Substitutions in a nanobody directed at immunity protein Imm6

The site on immunity protein Imm6 posed a problem of charge and water. Its helices and loops presented many acidic side chains with aromatic rings among them, and a binder had to cover this surface without burying carboxylates that lacked a partner. The binder was a 113-residue nanobody. All structures and binding outcomes here were predicted by computation, and none was measured in an experiment.

Target sequence: MARSSKNKEELLLQSFDILKNNLENNSGKIQDIIVKIAKSNISLAIDMWRYVLTNGEAIIKRDGFHFTSGMLYSLERKIGSEEVIIILNENEDILEYVFGKSDSIYPSYIWDALRYGYIELAEKMYNLVKKNRYKEESLAQIVEEICDSFASEFDYIQDVDDDDDDSYEEEENQANEVASVLLKWVGNLKDKEAKARITVALIDYV

Starting nanobody: DVQLQASGGGSVQAGGSLRLSCVASQNPSSFRTTGWYRQVPGSQRERVALILYSRIYYAGSVEGRFTISRDNAKNSIYLQMNNLKPEDSAVYYCRARNRDKYWGQGTQVTVSS

Predicted structure:
């Protein structure tokens, strides 16, 4: 009698070994296999993802959605955004491949890194996007979206009523730390209109 | 509506261990903070351990002895309490917070000499 989850993982691995020989025609199925394995065996899923990124470069260069931004989206839906951030923090090679294709990366992952306290990771993500983007207005749009998310998330810090705990200080310290990073990124933007709009969004932290 | 259900309290002798569990009605990572508080009758409720997103803070009296953790897949927050002392006897509450605060029911921990 086969053990259900271990047998399923074995069948998915066998399928991956066959389909990986034709990445171009099987990208969606290979992504699906990796995501399904991640539910029960994150380490194996990461190994399979790394294999595709390193051995499928020609296909990824032409149409890499399924193994870059599409992979992040599908993993987030399967295992949650915090787990995706942890994977990226622990696997710099995957981070560099995925964020090196900045035209397909959502700002929400940079924001998630910031809000979860992975400041160094967020800086790496930002610098990769900055280095590889096509246009300055794309960077400004990314930064503005992140700043809008920050303002929405932390707009209540100064309004917290007196209660029977002291978590307010820690929340304020985190907000100030993230704001410091965002103000640095805003200062590096060349687009005057974007800077002005973002200044309004961050006014309570200027 | 957010619901939190704490369990795992009990009686133990000094030096013993207990593990508290708190099951949330939603993914704990959706809250800005999650944590454990305790209250002795006649005293204010005090913070024991806090998760602020991925950062963890402990009260000085429990640091090194207690470990807070979270399992998002099980919607659960845990407090591993080691080397328990009579002073740790209290009703323990889990809490989650965004803009609003959500408290679990208390679970009694009693540590005898």
């Amino acid at each position: 009698m086969a053990r259900s989850s271990k047998n399923k993982e074995e069948l998915l691995l066998q399928s991956f070994d066959i389909l990986k020989n034709n990445l171009e025609n099987n990208s969606g199925k290979i992504q699906d296999i990796i995501v399904k394995i991640a539910k029960s065996n994150i380490s194996l899923a990461i190994d399979m993802w790394r294999y595709v990124l390193t051995n499928g470069e020609a296909i990824i260069k032409r149409d890499g959605f399924h193994f870059t931004s599409g992979m992040l989206y599908s993993l987030e839906r399967k295992i949650g955004s915090e787990e995706v951030i942890i994977i990226l923090n622990e696997n710099e090679d995957i981070l560099e491949y995925v964020f090196g294709k900045s035209d397909s990366i959502y700002p929400s992952y940079i924001w998630d890194a910031l809000r979860y306290g992975y400041i160094e990771l967020a800086e790496k993500m930002y610098n990769l996007v900055k280095k590889n983007r096509y246009k300055e207005e794309s960077l400004a749009q990314i930064v503005e979206e992140i700043c809008d998310s920050f303002a929405s998330e932390f707009d209540y810090i100064q309004d917290v009523d007196d209660d029977d705990d002291d978590s307010y200080e820690e929340e304020e310290n985190q907000a100030n730390e993230v704001a410091s990073v965002l103000l640095k990124w805003v200062g590096n933007l060349k687009d005057k209109e974007a800077k002005a709009r973002i200044t309004v969004a961050l006014i309570d932290y200027v | 509506d957010v619901q939190l259900q704490a369990s795992g309290g009990g009686s133990v002798q000094a030096g013993g261990s207990l593990r508290l569990s708190c099951v949330a009605s939603q993914n704990p990572s959706s809250f800005r903070t999650t944590g454990w508080y305790r209250q002795v009758p006649g005293s204010q409720r005090e913070r024991v351990a806090l998760i602020l997103y991925s950062r963890i803070y402990y009260a000085g009296s429990v640091e090194g002895r207690f470990t807070i953790s979270r399992d998002n897949a099980k919607n659960s927050i845990y407090l591993q309490m080691n080397n328990l002392k009579p002073e740790d006897s209290a009703v323990y509450y889990c809490r989650a917070r965004n803009r609003d605060k959500y408290w679990g029911q208390g679970t009694q921990v009693t540590v005898s000499s």

Residues were numbered sequentially along each chain, not by an antibody scheme. Each mutant was compared with its parent, the best design at that point.

The first mutant combined Y to W at position 53 with R to F at position 55, both in CDR2. Y53 had rested against target R115, Y116 and Q174 and hydrogen-bonded to E153, while R55 had formed a salt bridge with target E177. The predicted interface was worse than the parent's. The mutant could not be placed reliably, and the effects of a larger ring and a lost charge pair could not be separated.

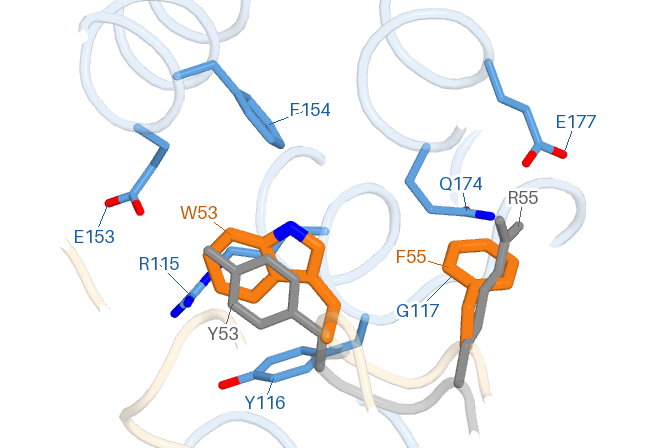
Y to W at 53 and R to F at 55, with old side chains gray, new ones orange, and target residues including Y116, E153 and E177 blue. Here and below, any dashes link polar atoms that lie close in one sampled model; the discussion ignores those that don't recur across predictions.

L to V at position 52 shortened a CDR2 side chain that had lain against target E170, E171 and Q174. The computed outcome was a decline in binding. No dependable pose emerged, but valine may have filled the space less well in this parent.

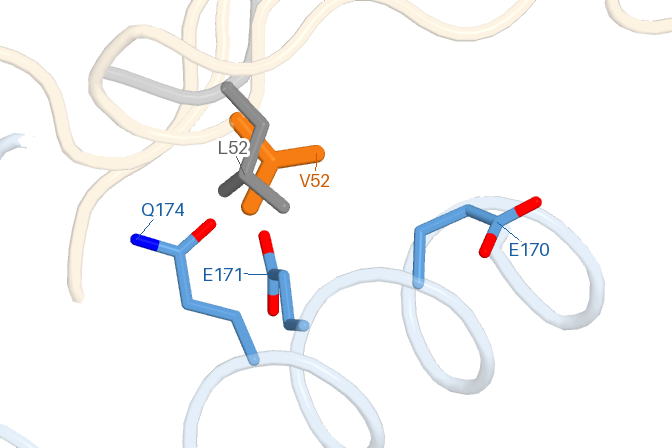
L to V at 52, beside target E170, E171 and Q174.

Y to T at position 57, also in CDR2, replaced a ring that had leaned on target E170. Here the substitution lowered predicted binding. The new contacts were uncertain, though threonine was plausibly too short to cover the glutamate.

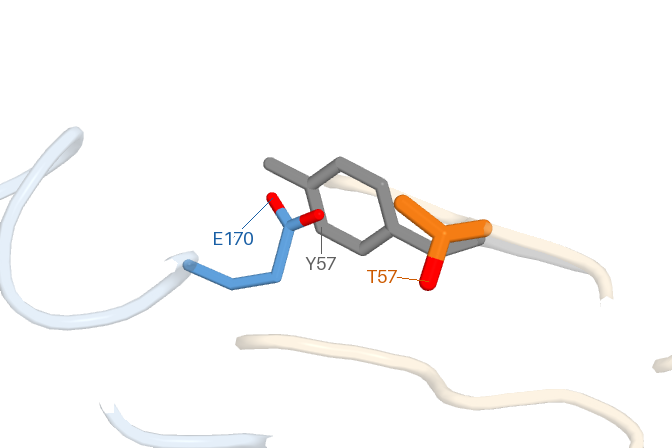
Y to T at 57, beside target E170.

In CDR3, R to L at position 97 replaced a residue that had paired with target D165 and hydrogen-bonded to S167. The mutant was expected to lose affinity. Its placement was unresolved, but leucine's inability to make either polar interaction offered a likely reason.

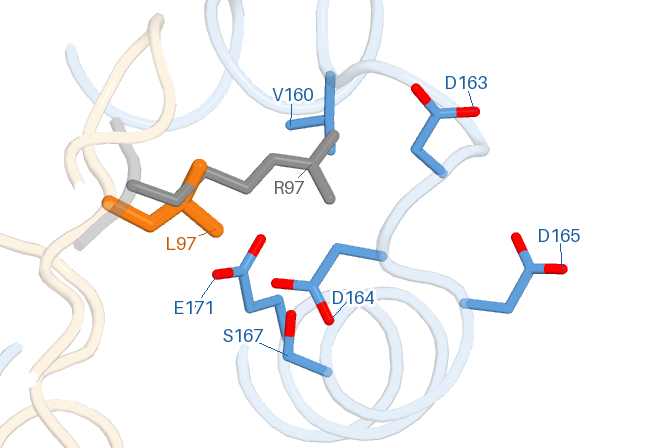
R to L at 97, with target residues including D165, S167 and E171.

R to L at position 99 altered another CDR3 arginine, which had paired with target D155 and lain against Y156. This mutant was predicted to bind about as tightly as the parent, which was retained. L99 found no steady partner, but binder Y37 gained a hydrogen bond to target D166, and binder R97 and K101 settled against target D165, perhaps offsetting the loss.

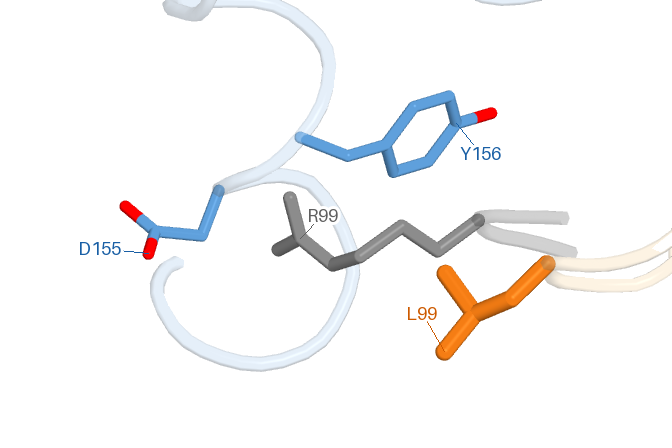
R to L at 99, beside target D155 and Y156.

R to P at position 32 changed CDR1. The arginine had touched target E153, F154, Y156 and E171, with a salt bridge to E153 and hydrogen bonds to Y156 and the E153 backbone. The predicted interface was about as good as the parent's, and the starting design stayed in place. Without a trustworthy pose, contacts could not explain this tolerance.

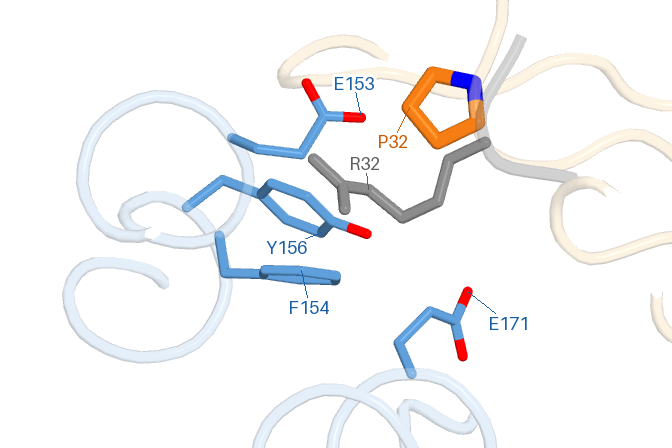
R to P at 32, among target E153, F154, Y156 and E171.

The next mutant joined R to M at position 32 with R to Q at position 95. R32 had made the contacts just described, and R95 in CDR3 had paired with target D165 and hydrogen-bonded to S167. The computed outcome was an improvement in binding, and both substitutions were carried forward. M32 lay against target F154 and Y156, Q95 had no persistent contact, and binder T33 gained a hydrogen bond to target E171. Flexible, nonpolar methionine may have suited the aromatic patch, but neither substitution could be credited alone.

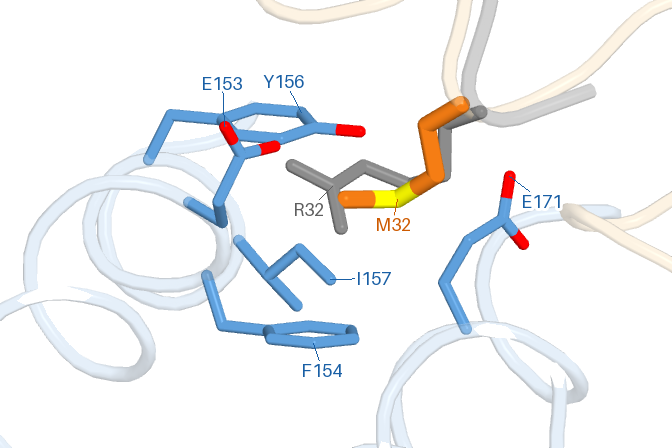
R to M at 32, with target residues including F154, Y156 and I157.

T to F at position 33 was then combined with L to Y at position 52. T33 had hydrogen-bonded to target E171, and L52 had touched target E170, E171 and Q174. Together the substitutions sharply lowered predicted binding. No reliable pose was found. The rings may have crowded the target helix, and phenylalanine could not supply threonine's hydrogen bond.

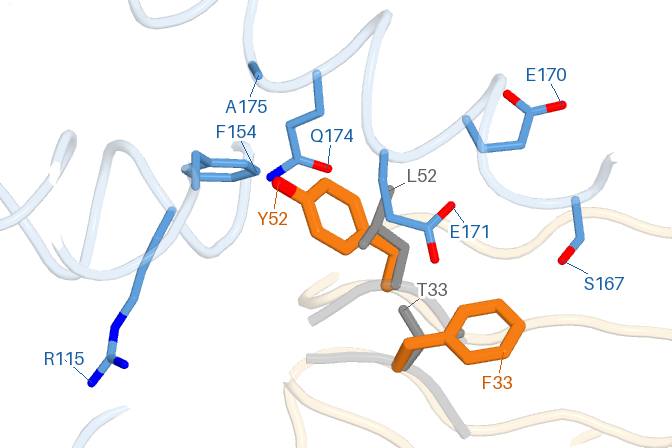
T to F at 33 and L to Y at 52, laid onto the parent's pose near target E170, E171 and Q174.

Y to I at position 53 removed a ring that now touched target R115, Y116 and F154 and hydrogen-bonded to E153. The mutant was expected to gain affinity and became the parent. I53 kept the packing without the hydrogen bond, and binder M32 additionally reached target I157. Nonpolar fit seemed to matter more here than the hydroxyl.

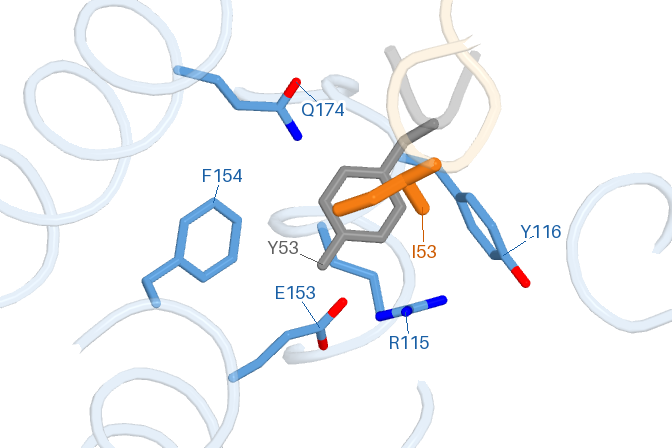
Y to I at 53, with target residues including R115, Y116 and F154.

L to A at position 50 trimmed a CDR2 side chain that had rested on target E170. This mutant was predicted to bind far less tightly than the parent. Its contacts could not be assigned, but leucine may have both covered the glutamate's carbon chain and supported neighboring binder residues.

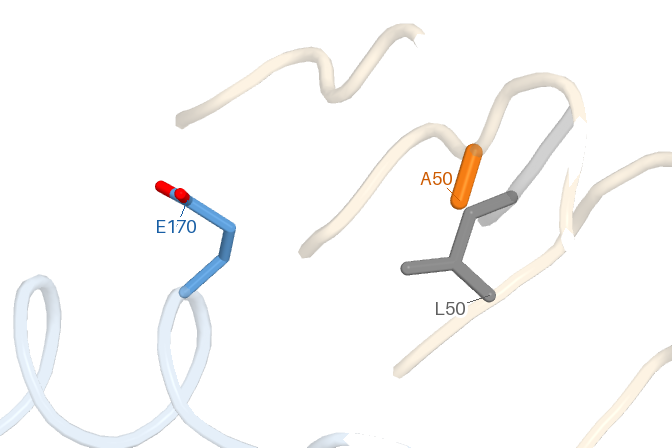
L to A at 50, beside target E170.

L to V at position 52 was tried again in the current parent, where leucine still touched target E170, E171 and Q174. The predicted interface was better, and valine was kept. V52 lay against target E171 and Q174, and both its backbone and binder Y57 gained hydrogen bonds to Q174. Since the same substitution had been unfavorable earlier, the intervening changes probably altered how CDR2 sat against the helix.

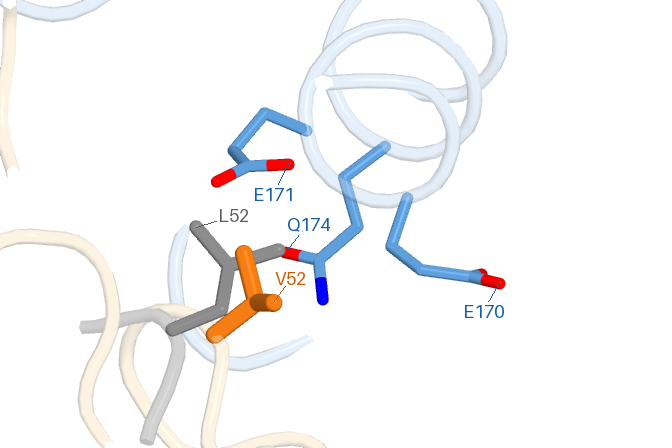
L to V at 52, with target E170, E171 and Q174.

D to N at position 100 neutralized a CDR3 residue that had only grazed target Y168. The modelled outcome was an improvement in binding, and the substitution was carried forward. N100 remained just as peripheral, so direct contacts did not explain the gain. Reduced repulsion from the acidic target was one possibility.

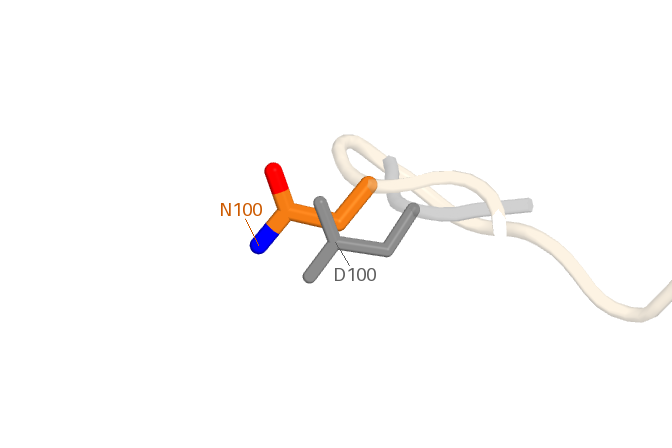
D to N at 100, with no target residue near enough to be drawn.

R to T at position 97 replaced an arginine that by now paired with target E171, lay against Y168 and hydrogen-bonded to the S167 backbone. Here predicted binding fell steeply. The mutant could not be placed with confidence, but this result and the earlier leucine both suggested a need for a long, positive side chain.

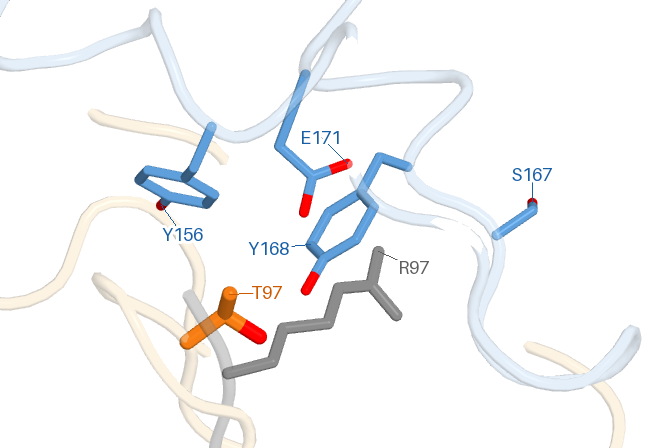
R to T at 97, among target Y156, S167, Y168 and E171.

I to A at position 53 shortened the side chain that had met target R115, Y116 and F154. The mutant was expected to lose affinity. A53 touched target Y116 and Q174, and the binder shifted: its S29 and S30 reached target R115, while its M32 left target Y156 and E171 and its V52 lost the hydrogen bond to target Q174. Alanine was probably too small to hold the previous arrangement.

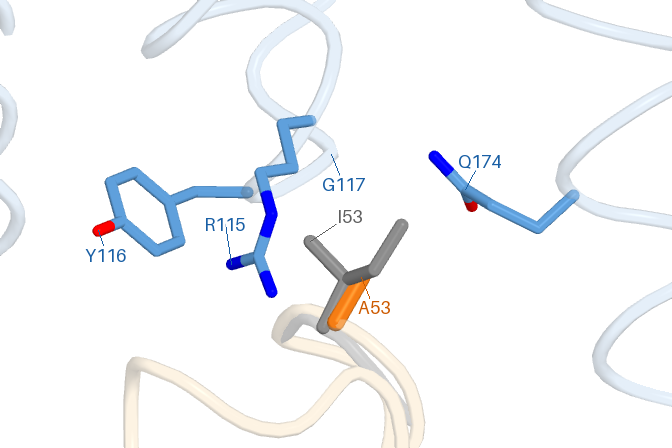
I to A at 53, with the parent laid onto the mutant's pose near target R115, Y116, G117 and Q174.

N to K at position 100 added a positive charge where asparagine had brushed target Y168. This mutant was predicted to bind about as tightly as the parent, and N100 was retained. Lysine likewise made only glancing contact, suggesting that losing the acid had mattered more than gaining a base.

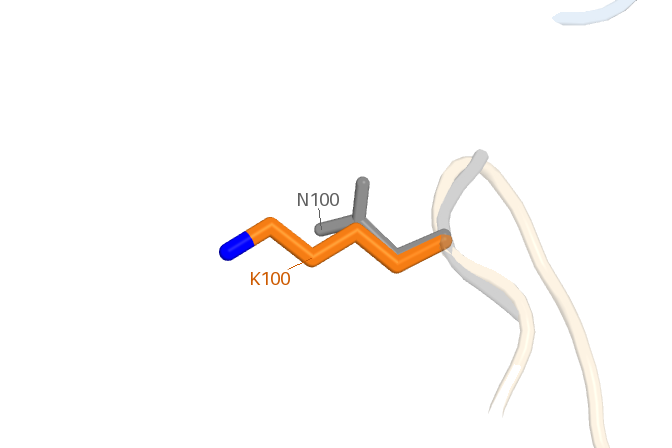
N to K at 100, with no target residue near enough to be drawn.

Y to G at position 57 removed a side chain that had covered target E170 and hydrogen-bonded to Q174. The predicted interface was far worse than the parent's. G57 scarcely reached target E170, although binder V52 now touched it. As with threonine earlier, loss of the ring's reach was a likely cause.

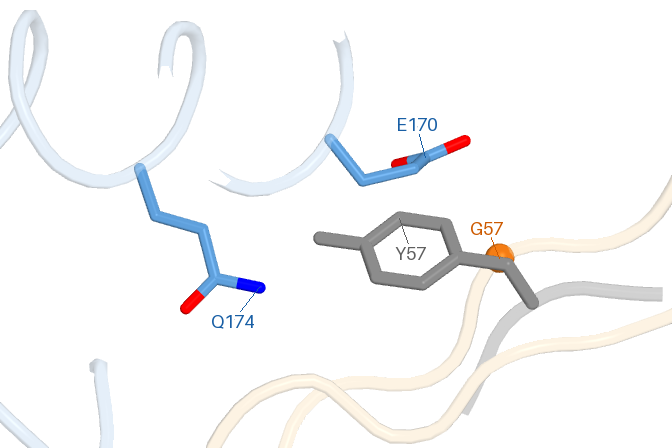
Y to G at 57, beside target E170 and Q174.

The best design overall carried M32, V52, I53, Q95 and N100. Its predicted binding was far better than that of the starting nanobody, and its interface was modelled with moderate confidence.

Final nanobody: DVQLQASGGGSVQAGGSLRLSCVASQNPSSFMTTGWYRQVPGSQRERVALIVISRIYYAGSVEGRFTISRDNAKNSIYLQMNNLKPEDSAVYYCQARNRNKYWGQGTQVTVSS

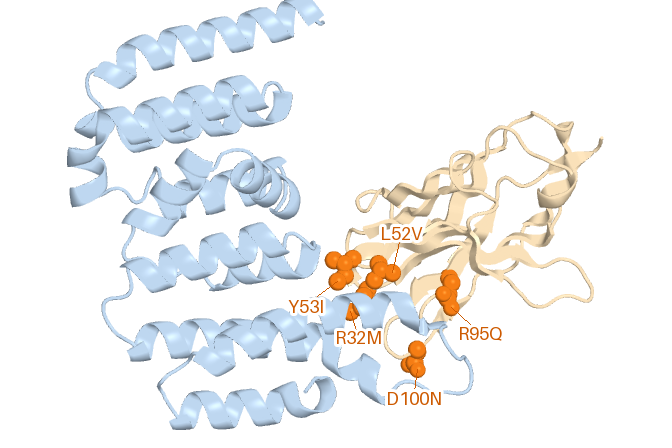
The final complex, with the target pale blue, the binder pale orange, and side chains that differ from the start as orange spheres.

The predictions favored medium-sized nonpolar side chains against the target's aromatic residues: binder I53 against target Y116 and F154, and binder M32, tested only together with Q95, against target F154, Y156 and I157. Along the target helix bearing E170, E171 and Q174, they favored leucine at binder position 50, tyrosine at 57 and a small polar residue at 33, with valine preferred at 52 only after other positions had changed. Arginine was favored at binder position 97, where it finally paired with target E171. Binder R47, R55 and R99 paired with target E170, E177 and D159, respectively, although R99 had been replaceable in the starting design. The predictions argued against truncating binder positions 50, 53 or 57, removing the arginine at 97, or leaving an acid at 100, and against the paired aromatic substitutions tried at 33 and 52 and at 53 and 55.